# A helical minibinder against the phosphatase NudJ

This site on phosphatase NudJ posed a mixed chemical problem. Its strands and loops set aliphatic side chains among carboxylates and exposed backbone, so a binder had to cover greasy surface without stranding polar groups away from water. All structures and effects described here are a model's predictions, plausible but untested by experiment.

Target sequence: MKFTPHITVACVVHQANRFLCVREISRGQEVINQPAGHLEQDESLVQAALRETLEETGWQVTITHLIGIYLYQAANGVTYQRVCFAATPIKQITDAELSAEIIQPQWLTREELLALKPLWRSPLLLKSIDDFLAGSLYSLELLKGITQHTAL

Starting binder, 94 residues: DEELKERAEAVLEILKVIFPAFGGNKDAFVDYLAGALGLTEETRQILKNVAKYLDELFNNPKSEKERKRLERIIVVAIMGLLESIAEEAEEAAQ

Predicted complex (target, then binder):
């Protein structure tokens, strides 16, 4: 069997000491996560992060930095490489059609998020926020796209 | 899974008939179905989540757009319920 890791992207969207989170249904239960999803064909990592944030929350954002690249093995045995970005909000699109599993986006403080720990979809949610708060911020120029079908 | 989604949609239509028979008492609805289906505590919690959204659907006024969105959320929750029931049946057979 071929080892096939999944490339995913995520955003820590921060404003006024609050972080954009997503309340969603996963395996029939309510969980909380950050905006995140798979890299798709013919898009850059930044494009994927912008798209997932819009699709899951209705927010347009500016990606400012790379926070980190996290290797994570889920309970289903799938290995994920999550590329996590720092972002600031621009505008929420009125009446945006969100993905079917999304209950609602929420702006939460770190303390509110700690109080919701039983709902966390994974530990990466708080880990990435804490890395952001600790100043783990790298230039987007680190991410180079060199293909005939890739654009930045 | 399109087949699972179609099954969940059919289950939703059944639950829309059954849930009102409990007079808005979502705890009684959960107790009845969990008992009748022999659900584990894990699957019972998923059914509680489904019941919460059914209660919202029937007991709070909504626009047609809001109603449709809530029904999509309920279908996703029911997909999780059906998966949990199937996993329990497989484990019990081992």
């Amino acid at each position: 069997m071929k080892f096939t890791p999944h490339i995913t992207v995520a955003c820590v969207v921060h404003q006024a000491n609050r972080f954009l989170c997503v309340r969603e249904i996963s395996r029939g239960q309510e969980v909380i996560n950050q905006p995140a999803g798979h890299l798709e064909q013919d898009e850059s990592l930044v494009q994927a992060a912008l798209r997932e944030t819009l699709e899951e929350t209705g927010w347009q954002v500016t990606i400012t930095h790379l926070i980190g690249i996290y290797l994570y093995q889920a309970a289903n045995g799938v290995t994920y490489q999550r590329v996590c970005f720092a972002a600031t909000p621009i505008k929420q699109i009125t009446d945006a059609e969100l993905s079917a599993e999304i209950i609602q986006p929420q702006w939460l403080t770190r303390e509110e998020l700690l109080a919701l720990k039983p709902l966390w979809r994974s530990p990466l949610l708080l880990k990435s926020i804490d890395d952001f708060l600790a100043g783990s911020l790298y230039s987007l120029e680190l991410l180079k796209g060199i293909t005939q079908h890739t654009a930045l | 899974d399109e087949e699972l989604k179609e099954r969940a949609e059919a289950v939703l239509e059944i639950l829309k008939v059954i849930f009102p028979a409990f007079g808005g008492n979502k705890d009684a609805f959960v107790d009845y179905l969990a008992g009748a289906l022999g659900l584990t505590e894990e699957t019972r919690q998923i059914l509680k989540n489904v019941a919460k959204y059914l209660d919202e659907l029937f007991n709070n006024p909504k626009s047609e757009k809001e109603r449709k969105r809530l029904e999509r959320i309920i279908v996703v929750a029911i997909m999780g319920l059906l998966e949990s029931i199937a996993e329990e049946a497989e484990e019990a057979a081992q």

The binder initially docked through two helices. On helix 3, Ile46 and Asn49 met the target's Gly28–Gln29 segment, Lys52 and Tyr53 engaged target Glu30, and Tyr53 also rested on target Ile25. On helix 4, Arg69 hydrogen-bonded to the backbone of target Ile102 and Ile103, and Val76 lay against target Ile25, Ala100 and Glu101. Binder Arg72 and Glu87 formed salt bridges with target Glu97 and Arg27, respectively.

Each mutant was built on the current lead, the best design at that point, and compared with it. Mutated positions always belong to the binder.

## The acidic loop and its surroundings

The binder bearing methionine in place of Arg72 and threonine in place of Ile73 was predicted to underperform the current lead, still the starting design. Arg72 had paired with target Glu97, while Ile73 had grazed target Ile25, Ala100, Ile102 and Ile103. The mutant could not be placed reliably on the target, and the loss of charge could not be separated from the loss of hydrophobic bulk.

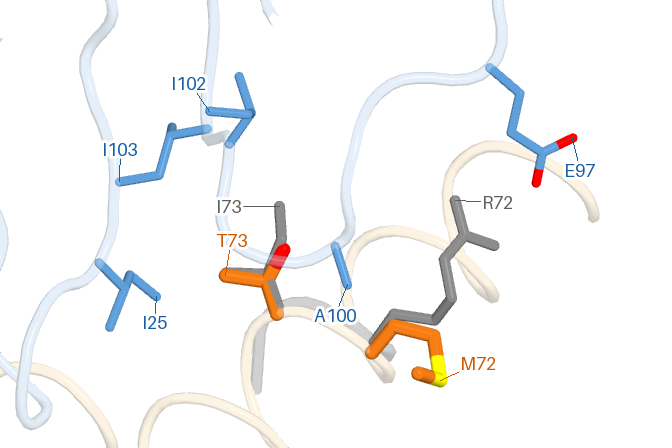
Methionine in place of Arg72 and threonine in place of Ile73 near target Ile25, Glu97, Ala100, Ile102 and Ile103, with old side chains gray, new ones orange and target residues blue. Each close-up shows one of several predicted models, with close polar atoms joined by dashes; the text counts only contacts that most of the models share.

With serine in place of Ala34, the binder was expected to bind about as well. Neither residue at this helix 2 position made lasting contact with the target. Arg69 newly leaned on target Leu98, without evident benefit.

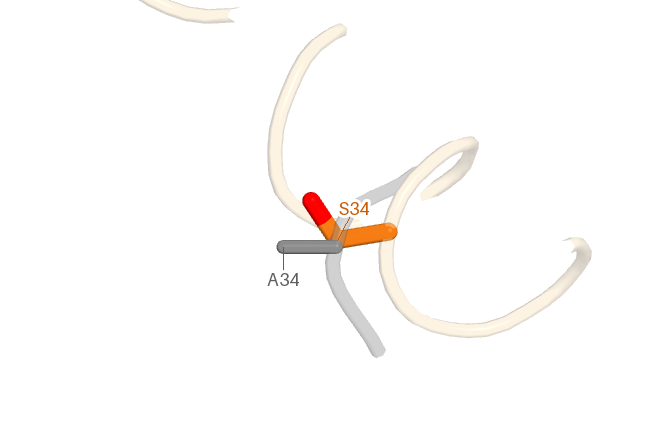
Serine in place of Ala34, with no target residue close enough to draw.

For glutamine in place of Lys65 together with glutamate in place of Arg72, predicted affinity was roughly the same. A glancing contact with target Asp95 and the salt bridge to Glu97 both disappeared, while Arg69 gained a hydrogen bond to the backbone of target Ser99. Tolerance of a charge reversal suggested that the Glu97 bridge was dispensable, at least in this combination.

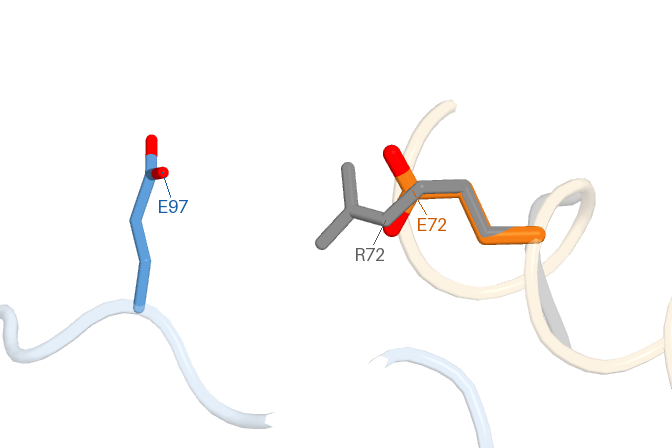
Glutamate in place of Arg72, shown with target Glu97.

When arginine in place of Lys65 and valine in place of Ala77 were introduced, the modelled complex was tighter. Where lysine had only brushed target Asp95, arginine lay against it and formed a salt bridge, helped perhaps by its long reach and broad guanidinium group. Valine turned alanine's marginal contact with target Ile25 and Gly28 into real packing. Elsewhere, Asn49 gained a hydrogen bond to target Gln29, and Tyr53 lost its packing against Ile25. Either mutation could have supplied the gain, and both were carried into the new lead.

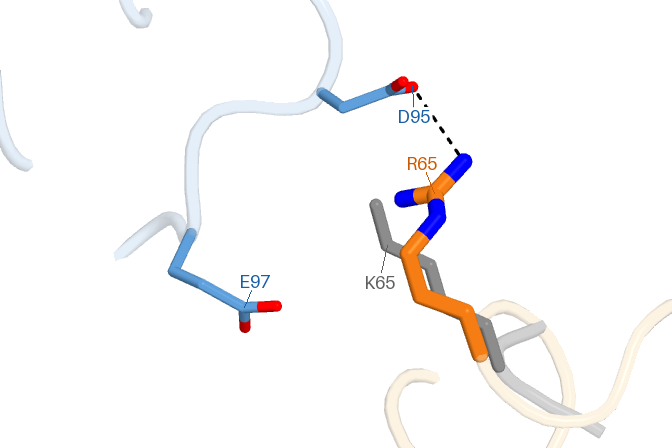
Arginine in place of Lys65, shown with target Asp95 and Glu97.

In the presence of lysine in place of Arg72, predicted binding appeared unaffected. Lysine kept the charge and the salt bridge to target Glu97, so the mutant was chemically close to the current lead, which stood.

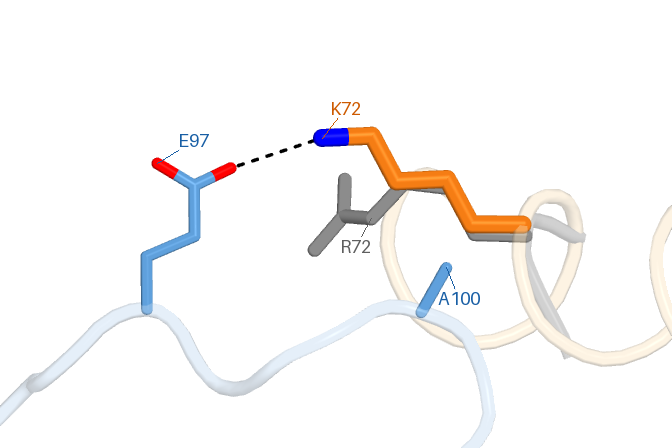
Lysine in place of Arg72, shown with target Glu97 and Ala100.

Introducing lysine in place of Arg69 left computed affinity about where it was. The backbone hydrogen bond moved from target Ile102 to Ile103, suggesting that either flexible donor could serve. Arg65 stopped packing against target Asp95 and Arg72 lost its bridge to Glu97, at no apparent net cost.

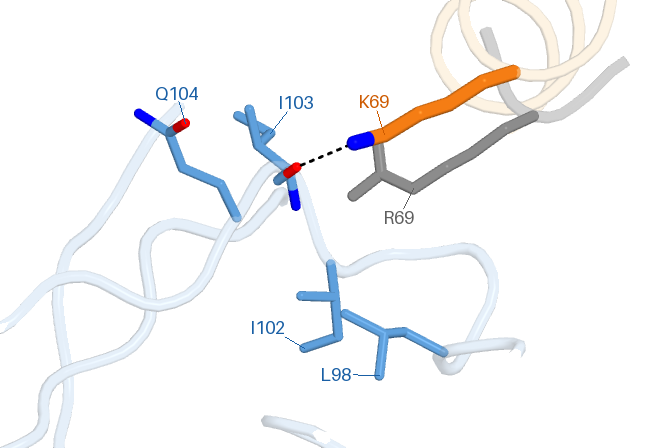
Lysine in place of Arg69, shown with target Leu98, Ile102, Ile103 and Gln104.

## The surface around target Ile25

The binder bearing lysine in place of Val76 and glutamine in place of Glu83 underperformed the current lead in the predictions. Valine had nestled against target Ile25, Ala100 and Glu101, whereas lysine kept only Ile25. Gln83 just reached target Arg27, where glutamate had made no lasting contact. Poorer packing at 76 was a plausible cause, though the second mutation could have contributed.

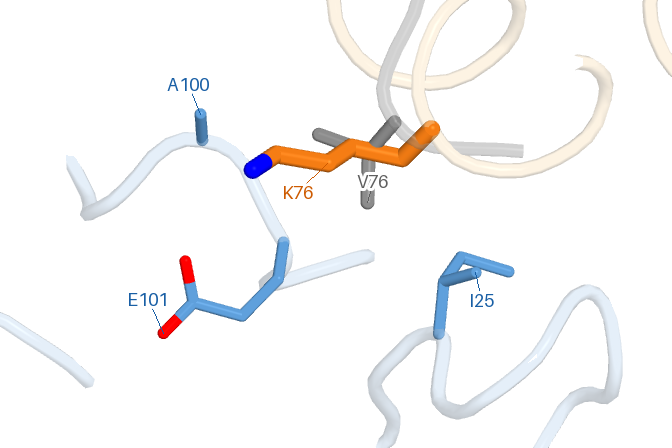
Lysine in place of Val76, shown with target Ile25, Ala100 and Glu101.

With phenylalanine in place of Val76, the binder was expected to bind worse. The ring still met target Ile25 and Glu101 but lost Ala100. Since this lone mutation kept the position hydrophobic, shape was the likelier problem, with compact valine fitting better than a large, flat ring.

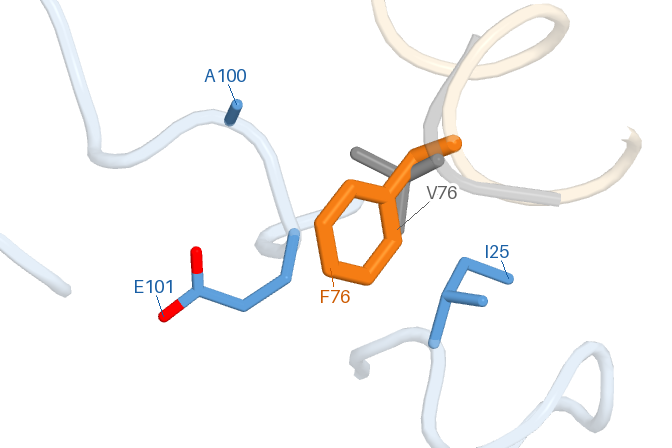
Phenylalanine in place of Val76, shown with target Ile25, Ala100 and Glu101.

The mutant with serine in place of Gln45 and lysine in place of Val76 had about the same predicted affinity as the current lead. Lysine again packed only on target Ile25. On helix 3, however, serine hydrogen-bonded to target Gln29, which glutamine had merely skimmed. That bond may have offset poorer packing, but serine was never tested alone, and neither mutation was retained.

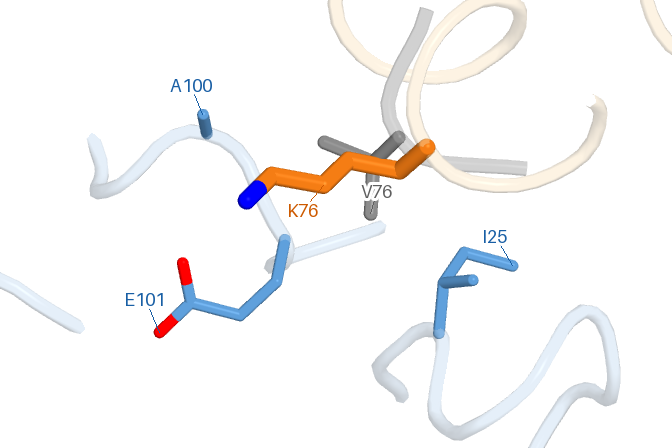
Lysine in place of Val76, shown with target Ile25, Ala100 and Glu101.

## The middle of helix 4 and the preceding loop

When alanine in place of Pro61 and lysine in place of Arg72 were introduced, the modelled complex was essentially no different in strength. Loop position 61 made no stable target contact with either residue, and lysine again preserved the bridge to target Glu97. Val77 slipped off target Gly28 without a noticeable penalty.

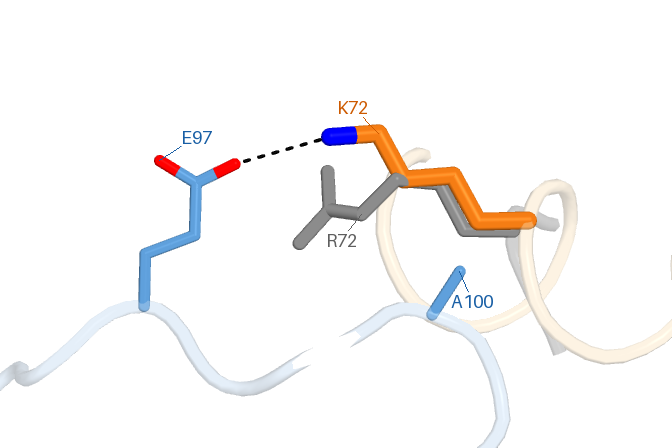
Lysine in place of Arg72, shown with target Glu97 and Ala100.

In the presence of isoleucine in place of Arg69 and tyrosine in place of Arg72, predicted binding appeared greatly diminished. No convincing docked arrangement emerged. The arginines had engaged the target's Ile102 backbone and Glu97, and both replacements were uncharged, with isoleucine's side chain unable to hydrogen-bond. Earlier tolerance at 72 cast suspicion on 69, although tyrosine's bulk or the combined loss of charge could also have been responsible.

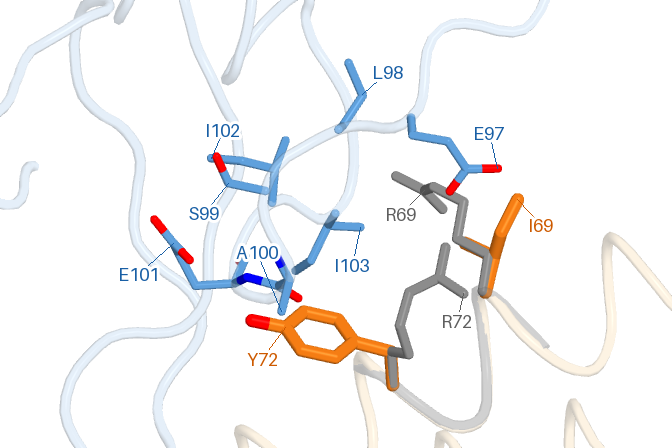
Isoleucine in place of Arg69 and tyrosine in place of Arg72, laid onto the earlier design's pose beside target Glu97 through Ile103.

Introducing leucine in place of Ile73 raised computed affinity greatly. Isoleucine had only grazed target Ile25, Ala100, Ile102 and Ile103, whereas leucine packed against Ile25, Glu101 and Ile103. The two are isomers, but leucine branches farther from the backbone, which probably put its methyl groups within better reach of this surface. It also suits helices better. The gain came despite the loss of Asn49's bond to target Gln29 and Val77's contact with Gly28, and this mutant became the current lead.

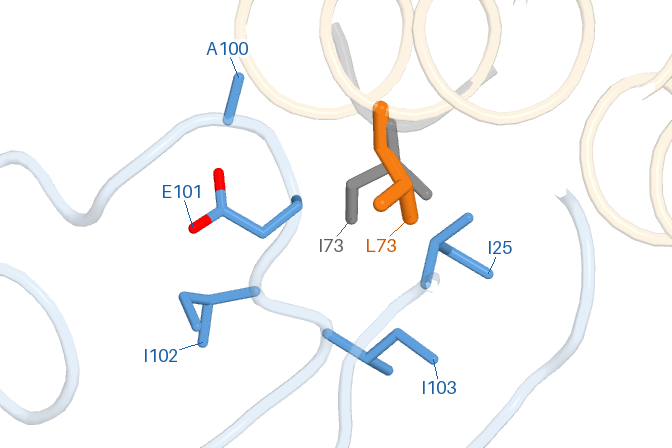
Leucine in place of Ile73, shown with target Ile25 and Ala100 through Ile103.

The binder bearing glycine in place of Ser63 and lysine in place of Val76 was predicted to fall short of the new lead. Loop position 63 had no steady target contact before or after. This time lysine kept target Ala100 and Glu101 but lost Ile25, again failing to reproduce valine's fit. Added loop flexibility from glycine might also have mattered.

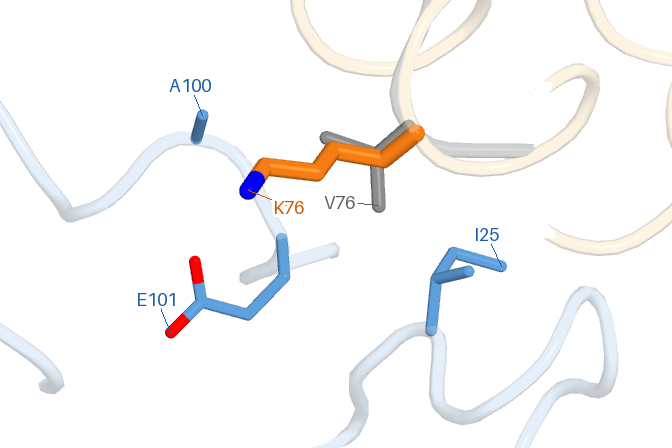
Lysine in place of Val76, shown with target Ile25, Ala100 and Glu101.

## The periphery and the target's Ile102 backbone

With alanine in place of Glu90, the binder was expected to bind much as before. This position near the end of helix 4 held no target contact in either form, so removing its charge cost no direct interaction.

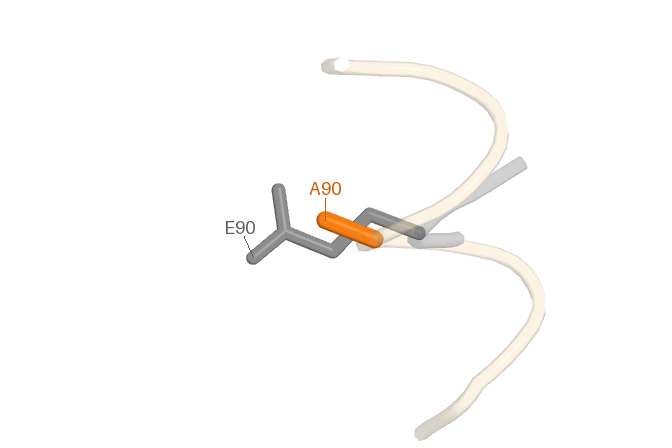
Alanine in place of Glu90, with no target residue close enough to draw.

For tyrosine in place of Arg69, predicted affinity was lower. Tyrosine kept a hydrogen bond to the backbone of target Ile102 and added packing on Leu98, while Arg72 gained a bond to the Leu98 backbone. These contacts did not explain the decline. Since lysine had been tolerated, positive charge or flexibility may have mattered beside this acidic loop.

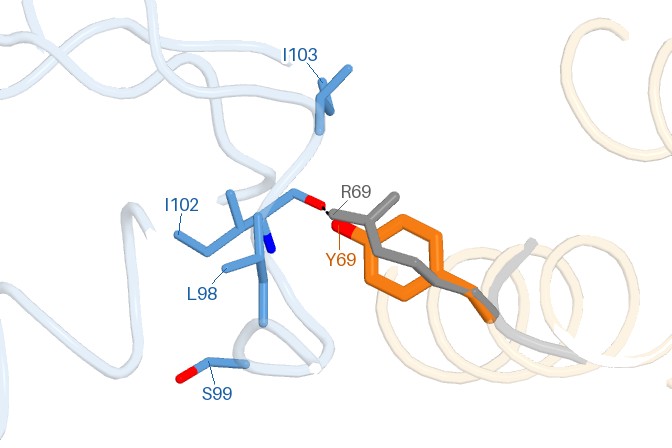
Tyrosine in place of Arg69, shown with target Leu98, Ser99, Ile102 and Ile103.

When asparagine in place of Asp31 was introduced, the modelled complex was about as tight. Neither the acid nor the amide at this helix 2 position engaged the target, and the current lead stood.

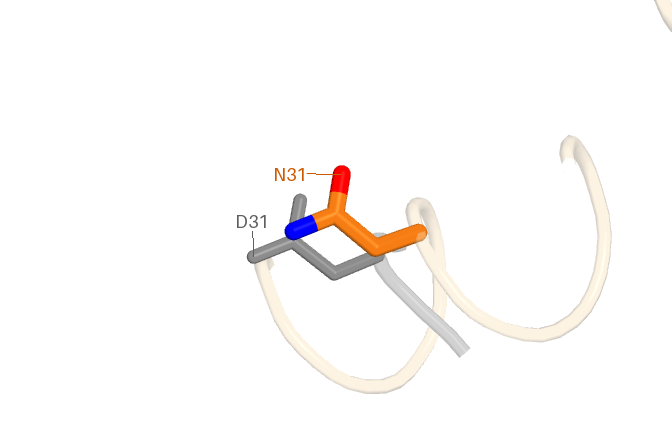
Asparagine in place of Asp31, with no target residue close enough to draw.

## What this target wants

The best design carried arginine in place of Lys65, leucine in place of Ile73 and valine in place of Ala77. It was predicted to bind far better than the starting binder, with a confidently modelled interface.

Final sequence: DEELKERAEAVLEILKVIFPAFGGNKDAFVDYLAGALGLTEETRQILKNVAKYLDELFNNPKSERERKRLERLIVVVIMGLLESIAEEAEEAAQ

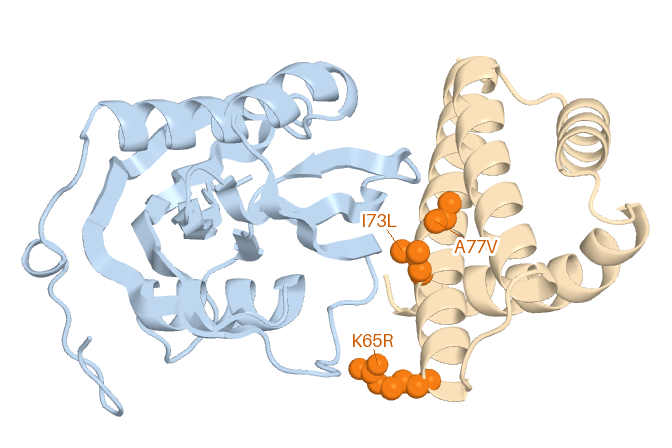
The final complex, with the target pale blue, the binder pale orange and side chains that differ from the start as orange spheres.

The predictions favored closely fitted aliphatic side chains around target Ile25. Leucine at binder position 73, also reaching target Glu101 and Ile103, gave the clearest single gain. Compact valine suited 76, and valine at 77 completed the cluster, although its benefit was never separated from that of Arg65.

Alongside that cluster, they favored arginine at 65, which finally engaged target Asp95 and the Asp95–Ala96 backbone, and arginine or lysine at 69 for the backbone of target Ile102 or Ile103. Position 72 was more forgiving despite its bridge to Glu97, and the changes at 31, 34, 61 and 90 made little difference. Binder Ile46 and Asn49 against target Gly28, Lys52 and Tyr53 against Glu30, and Glu87 against Arg27 persisted, but were never varied.

The predictions argued against phenylalanine at 76, against tyrosine at 69 even with its added contacts, and against replacing both Arg69 and Arg72 with uncharged residues. Lysine at 76, tested only alongside other mutations, at best broke even and looked worth avoiding too.